Nanobody mutants against a Calditrichota response regulator

The target, a response regulator from Calditrichota (possibly one domain of it): MSKVNMAKILIIDDVEVARNTMKRMLERKGHTILEAENGKKGIKIVEQEDLNLVITDIIMPDMEGIETIRKLVKMKPGLPIIAVTASTDSPYLQMALKFGAVCGLFKPFKQAELLNVVEKALNHK

The starting nanobody, numbered sequentially like the target: QVQLVESGGGLVQAGGSLRLSCAASGFTGEIVSMHWYRQAPGKEREWVAAIYSVGGSTHYADSVKGRFTISRDNAKNTVYLQMNSLKPEDTAVYYCNVRVLEGELYIKSYWGQGTQVTVSA

Computed backbone of the complex, before any changes:
Amino acid sequence: MSKVNMAKILIIDDVEVARNTMKRMLERKGHTILEAENGKKGIKIVEQEDLNLVITDIIMPDMEGIETIRKLVKMKPGLPIIAVTASTDSPYLQMALKFGAVCGLFKPFKQAELLNVVEKALNHK
Amino acid sequence: QVQLVESGGGLVQAGGSLRLSCAASGFTGEIVSMHWYRQAPGKEREWVAAIYSVGGSTHYADSVKGRFTISRDNAKNTVYLQMNSLKPEDTAVYYCNVRVLEGELYIKSYWGQGTQVTVSA
Repeated sequence: MSKVNMAKILIIDDVEVARNTMKRMLERKGHTILEAENGKKGIKIVEQEDLNLVITDIIMPDMEGIETIRKLVKMKPGLPIIAVTASTDSPYLQMALKFGAVCGLFKPFKQAELLNVVEKALNHK
Repeated sequence: QVQLVESGGGLVQAGGSLRLSCAASGFTGEIVSMHWYRQAPGKEREWVAAIYSVGGSTHYADSVKGRFTISRDNAKNTVYLQMNSLKPEDTAVYYCNVRVLEGELYIKSYWGQGTQVTVSA
């Protein structure tokens, strides 16, 4: 039987509090969480690890999250990507979806919203 | 109503070629990507190839790289999969998957009913 309950998930976000919040929420459901503080470090982890999902903020200092999504799609075309942003950045989220993210999520979010989006993304196949 | 019309499947000898087509209509949003998946008997559905509307980029599963080519006709909203050098391992039902931006936050997936590809030794 499928064991999607125990997914390996990469969180890319330059804000430590946001990463820790998401990490705690997802670890409580049995997921293994890897972290990167920017897109460049996230790309390196994707090269080295077999991941089931990437959650990335789309506004980051070193590499825009949109460009990170484009690179991830080229590297791992079947890897689902969730794009996260503040509500005031709505046009960027639609752009992220056009470049290959499968779901979007606005900050701030409740645990139920994060878990629902993660489940949708993991079952996107 | 969204409709996906698949065609081009059939029986072919190993080493042969087939071209699959999938025409999409009735959608209300912007098509962002078009994909092919396949499912062999007793196995899970697996992703095969994708083409994205922005930039026209194409992507392939390792098992088909160099043998399959995905393309699309934007005017007809039709995606194609040219399958060359076919192997018995390519035998599967091939599904068209069209992804549409139908709101602010979600990509909606639409699936065809599938077309059988059978590759004989």

Every structure and binding outcome here is a computed prediction, not an experimental measurement.

1. The binder's Tyr52, in CDR2, rests against target Val73, Phe99 and Gly100. What affinity change is expected from Y52F? Prediction: A decrease. The mutant has no reliable pose. The missing hydroxyl seems to matter, though the contacts do not show why.

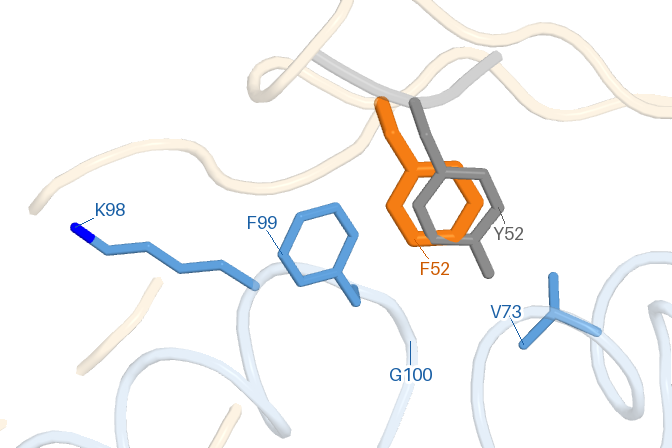
Y52F beside target Val73, Lys98, Phe99 and Gly100, with the old side chain gray, the new one orange and target residues blue. Throughout, dashed lines are the polar contacts of just the one model drawn; the text counts only contacts that most of the models share.

2. Binder Glu30, in CDR1, forms a salt bridge with target Lys98, while Glu104, in CDR3, grazes target Ser90, Gln94, Leu97 and Phe106. Do E30T and E104Y together help or harm binding? Prediction: They harm it greatly. No dependable pose emerges. Threonine cannot pair charges with lysine, but the bulky tyrosine could also be responsible.

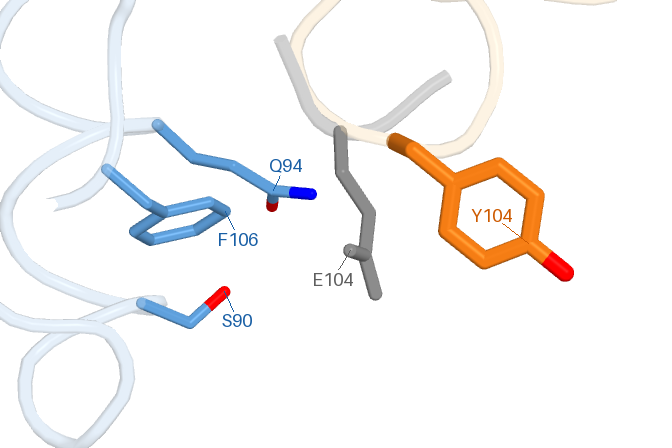
E104Y, overlaid on the earlier design's pose, near target Ser90, Gln94 and Phe106.

3. In the binder's CDR3, Ile107 lies against target Leu97 and Val102. Is the I107V mutant a weaker or stronger partner? Prediction: Stronger, it appears, and it becomes the parent sequence. Valine keeps both contacts, and its backbone gains hydrogen bonds to target His124 and the backbone of Val102. The smaller side chain probably lets CDR3 settle closer to the target's strand.

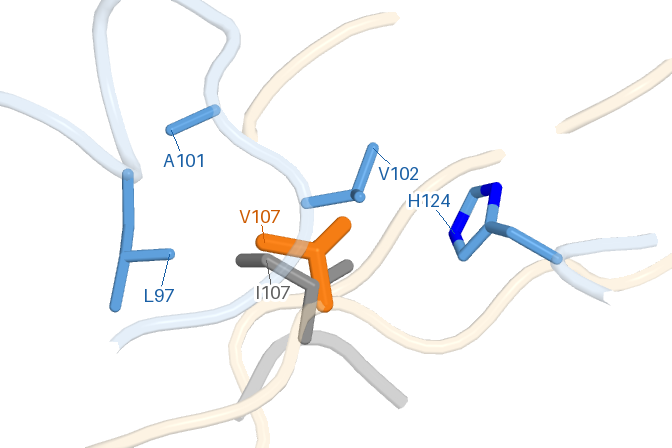
I107V with target Leu97, Ala101, Val102 and His124.

4. Binder Tyr52 touches target Val73 and Phe99, and the backbone of binder Glu104 hydrogen-bonds to target Gln94. Does combining Y52L and E104P compromise binding? Prediction: Yes, severely. The model finds no trustworthy pose. Leucine lacks tyrosine's ring and hydroxyl, while proline restricts the backbone, so either could be at fault.

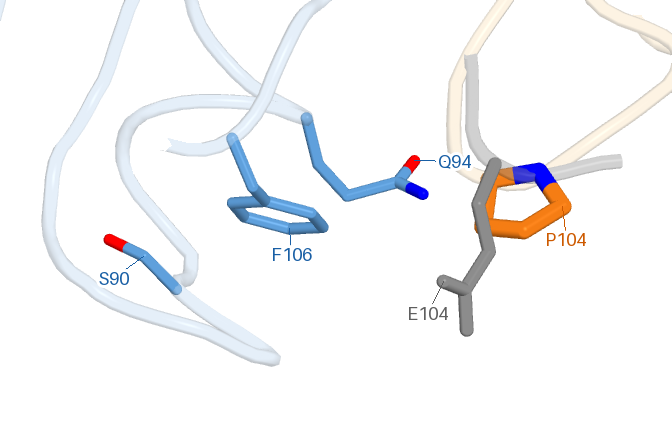
E104P near target Ser90, Gln94 and Phe106.

5. Binder Gly29, in CDR1, has no lasting target contact, while Val54, in CDR2, leans on target Lys98 and Phe99. With G29Q and V54I, is the complex more or less stable? Prediction: More stable, and both mutations join the parent sequence. Gln29 makes no lasting contact either, and Ile54 keeps the same partners. Isoleucine may cover this helical surface better, but neither mutation is tested alone.

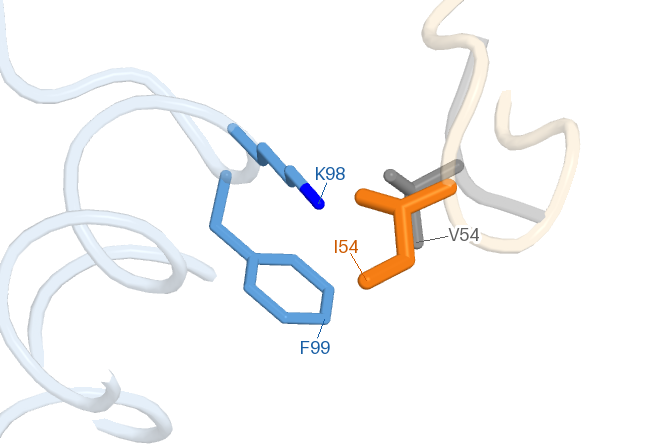
V54I against target Lys98 and Phe99.

6. In CDR3, binder Leu105 touches target Gly104 and Phe106, pairing backbones with the glycine, and binder Tyr106 meets target Cys103 and Lys120. Is binding lower or higher after L105T and Y106S? Prediction: Lower. Thr105 keeps those contacts and adds target Leu93, but Ser106 only brushes the target, and binder Glu104 loses its bond to Gln94. Losing the aromatic ring is a plausible, unproven cause.

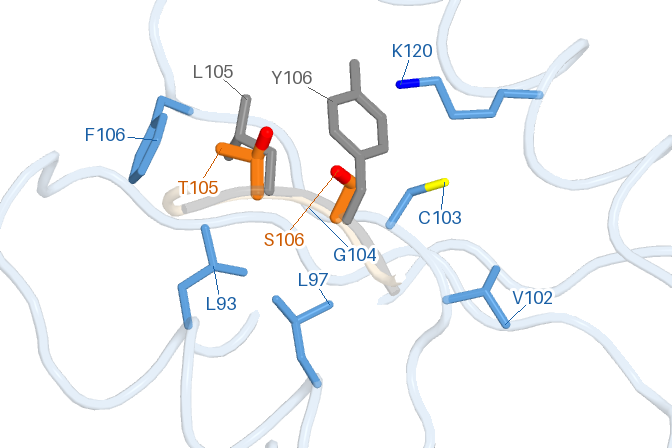
L105T and Y106S among target Leu93, Leu97, Val102, Cys103, Gly104, Phe106 and Lys120.

7. Binder Tyr52 sits on target Val73, Phe99 and Gly100, and binder Leu101, in CDR3, on target Leu97 and Lys98. How is affinity expected to change with Y52W and L101Q? Prediction: A large decrease, with no reliable pose. Tryptophan may not fit tyrosine's site, and polar glutamine may be a poor substitute in a hydrophobic contact.

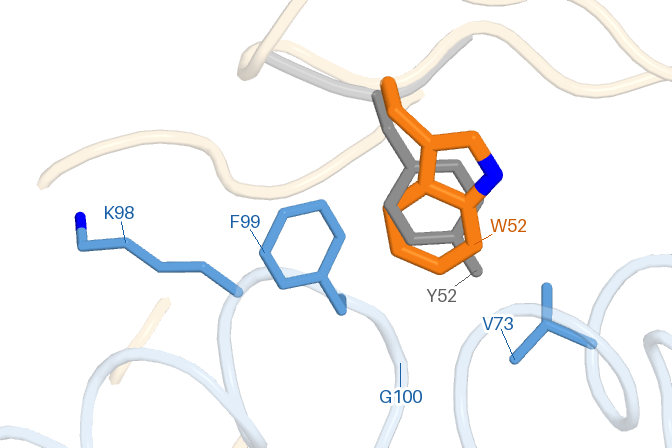
Y52W near target Val73, Lys98, Phe99 and Gly100.

8. The binder's Val32, in CDR1, touches target Lys98. Does V32L help or harm binding? Prediction: It harms it. Leucine still reaches Lys98, but binder Leu101 loses that contact, and binder Glu104 its bond to target Gln94. The longer side chain may nudge CDR3 aside.

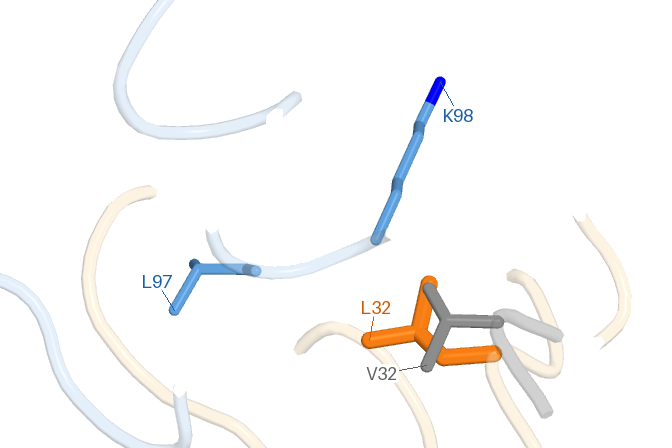
V32L beside target Leu97 and Lys98.

9. Binder Val107 nestles against target Leu97 and Val102, pairing backbones with the latter. Does V107D make a weaker or stronger partner? Prediction: Much weaker, it appears. No convincing pose remains, probably because burying a charge against hydrophobic side chains is costly.

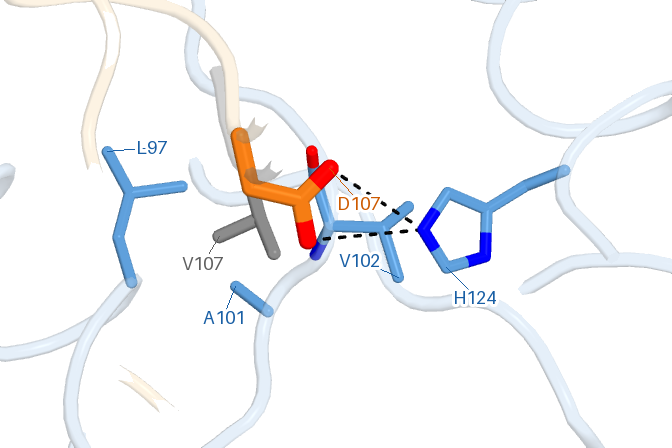
V107D with target Leu97, Ala101, Val102 and His124.

10. Binder Ile54 contacts target Lys98 and Phe99, and binder Leu105 lies along target Gly104 and Phe106. Do I54W and L105Y compromise binding? Prediction: Yes, badly. Trp54 keeps its partners, and Tyr105 touches target Leu93 and Phe106 while still pairing backbones with Gly104. However, binder Glu104 loses target Gln94 and Phe106, and binder Tyr106 loses Lys120, suggesting that added bulk shifts CDR3.

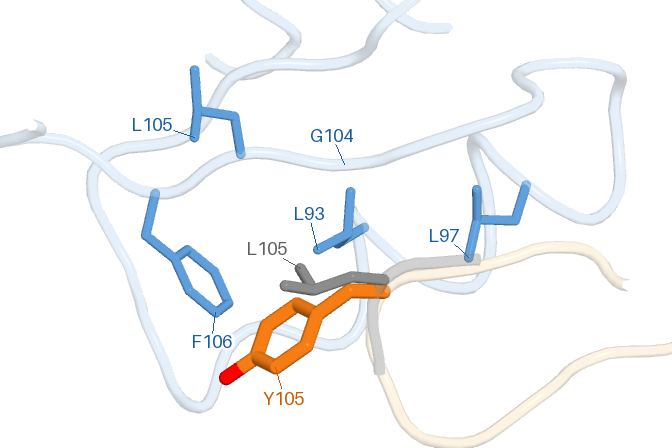
L105Y among target Leu93, Leu97, Gly104, Leu105 and Phe106.

11. Binder Gly55, in CDR2, makes no steady contact, while binder Leu105 meets target Gly104 and Phe106. Do G55D and L105T leave the complex more or less stable? Prediction: More stable, so the parent sequence takes both. Asp55 skims target Arg70 and Phe99, Thr105 preserves the packing and backbone pairing, and binder Tyr106 gains target His124. Aspartate may attract the arginine, and threonine suits strand-like backbones, but their contributions cannot be separated.

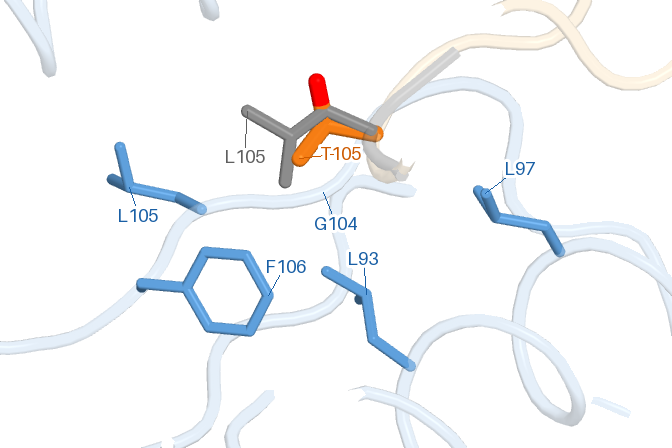
L105T among target Leu93, Leu97, Gly104, Leu105 and Phe106.

12. Binder Ile54 rests on target Lys98 and Phe99. Is binding lower or higher after I54W alone? Prediction: Far lower. Tryptophan keeps only Phe99, and binder Arg99 loses target His124. The ring is probably too large here, which could also account for mutant 10.

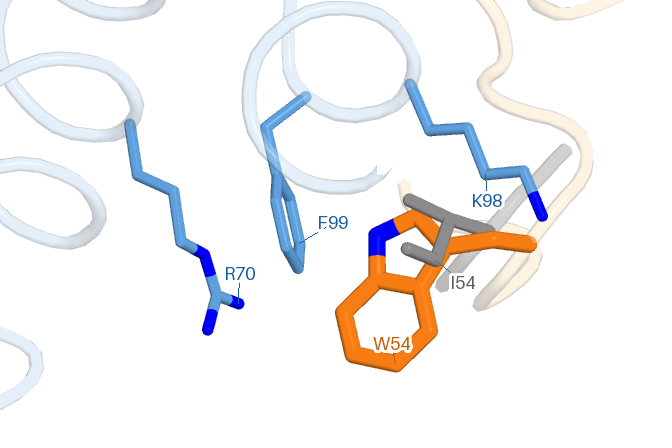
I54W near target Arg70, Lys98 and Phe99.

13. Binder Ser109, in CDR3, hydrogen-bonds to the backbone of the target's last residue, Lys125. What affinity change is expected from S109H? Prediction: A decrease. Histidine merely grazes target His124, with which binder Arg99, Tyr106 and Val107 all lose contact. Gains at target Pro77, Ser90 and Leu93 apparently cannot offset the loosened hold on the target's tail.

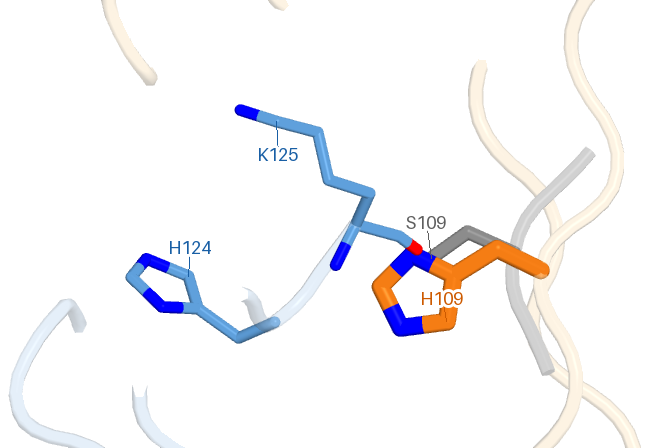
S109H beside target His124 and Lys125.

14. The backbone of binder Gly103, in CDR3, hydrogen-bonds to target Gln94. Does G103P help or harm binding? Prediction: It harms it. Proline makes no lasting contact. Binder Thr105 and Ser109 gain contacts, but binder Leu101 loses target Lys98, and binder Tyr106 loses Lys120 and His124. Proline's rigid ring probably reshapes the loop.

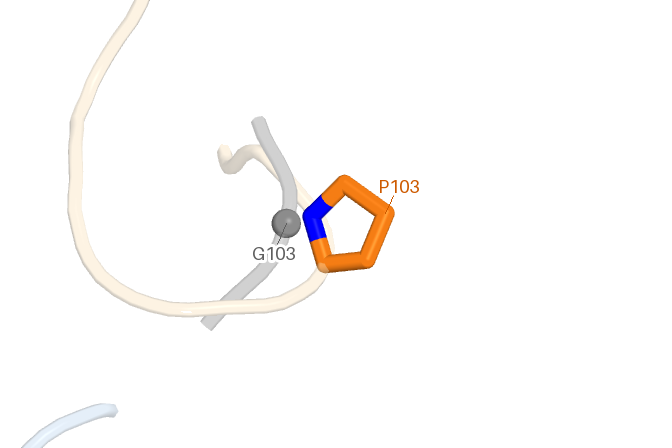
G103P, with no target residue close enough to be drawn.

15. Binder Ser109 bonds to the backbone of target Lys125. Is the S109R mutant a weaker or stronger partner? Prediction: Apparently neither, and the parent sequence stays. Arginine lies against target His124 and bonds to its backbone and that of Asn123, while binder Trp111 loses Lys125. One grip on the tail seems to replace another.

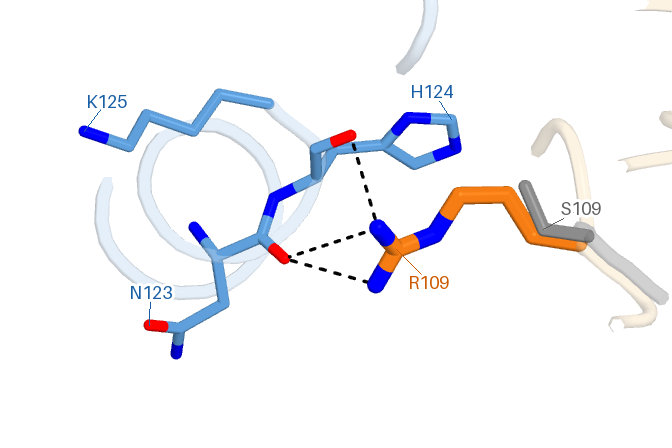
S109R with target Asn123, His124 and Lys125.

16. Binder Leu101 covers target Leu97 and Lys98, while binder Glu104 lightly touches target Ser90, Leu93, Gln94, Leu97 and Phe106. Do L101S and E104D compromise binding? Prediction: Yes, severely. Asp104 hydrogen-bonds to Gln94 through both backbone and side chain, but Ser101 has no steady contact. Lost hydrophobic packing is the likelier cause, though it is not isolated.

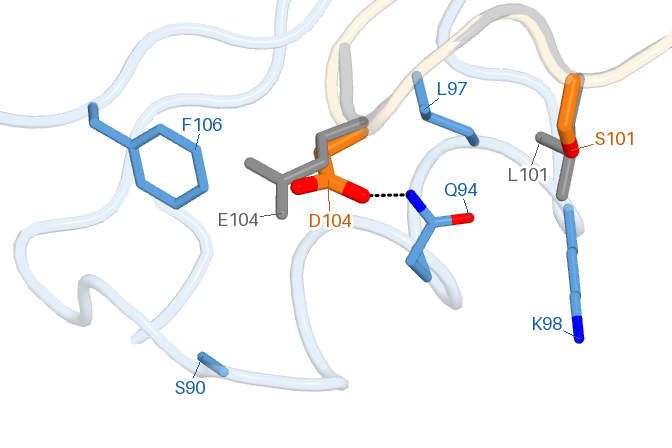
L101S and E104D near target Ser90, Gln94, Leu97, Lys98 and Phe106.

The best design is mutant 11, which carries G29Q, V54I, G55D, L105T and I107V. It is predicted to bind far better than the starting nanobody, through a confidently modelled interface.

Its sequence: QVQLVESGGGLVQAGGSLRLSCAASGFTQEIVSMHWYRQAPGKEREWVAAIYSIDGSTHYADSVKGRFTISRDNAKNTVYLQMNSLKPEDTAVYYCNVRVLEGETYVKSYWGQGTQVTVSA

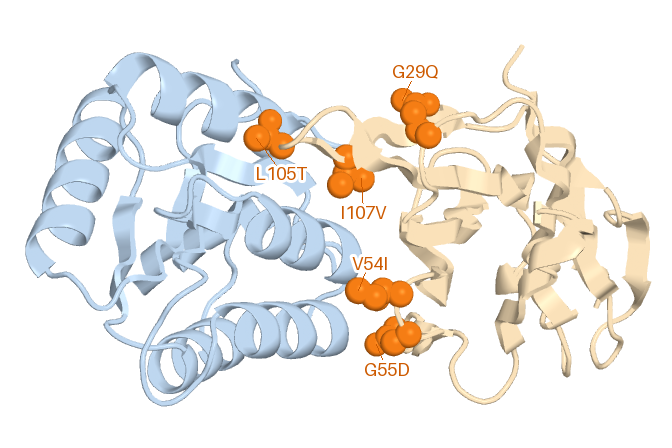
The final complex, with the target pale blue, the binder pale orange and side chains that differ from the start as orange spheres.

What does this target want from a binder? Along its strand, the predictions favor a CDR3 that pairs backbones with target Val102 and Gly104, using a small hydrophobic valine at binder position 107 and, less certainly, threonine at 105 and an aromatic ring at 106. Around the target's helical Leu97, Lys98 and Phe99, they favor modest hydrophobic side chains (binder Val32, Ile54 and Leu101), with Tyr52 beside them and Glu30 supplying a salt bridge. They also favor flexible glycine at binder position 103, and serine or arginine at 109 to bond with the target's tail.

The predictions argue against extra bulk at binder position 32, tryptophan at 54, aspartate at 107, proline at 103, histidine at 109 and even the removal of Tyr52's hydroxyl. Polar replacements for binder Leu101 also look risky, although they appear only alongside other mutations.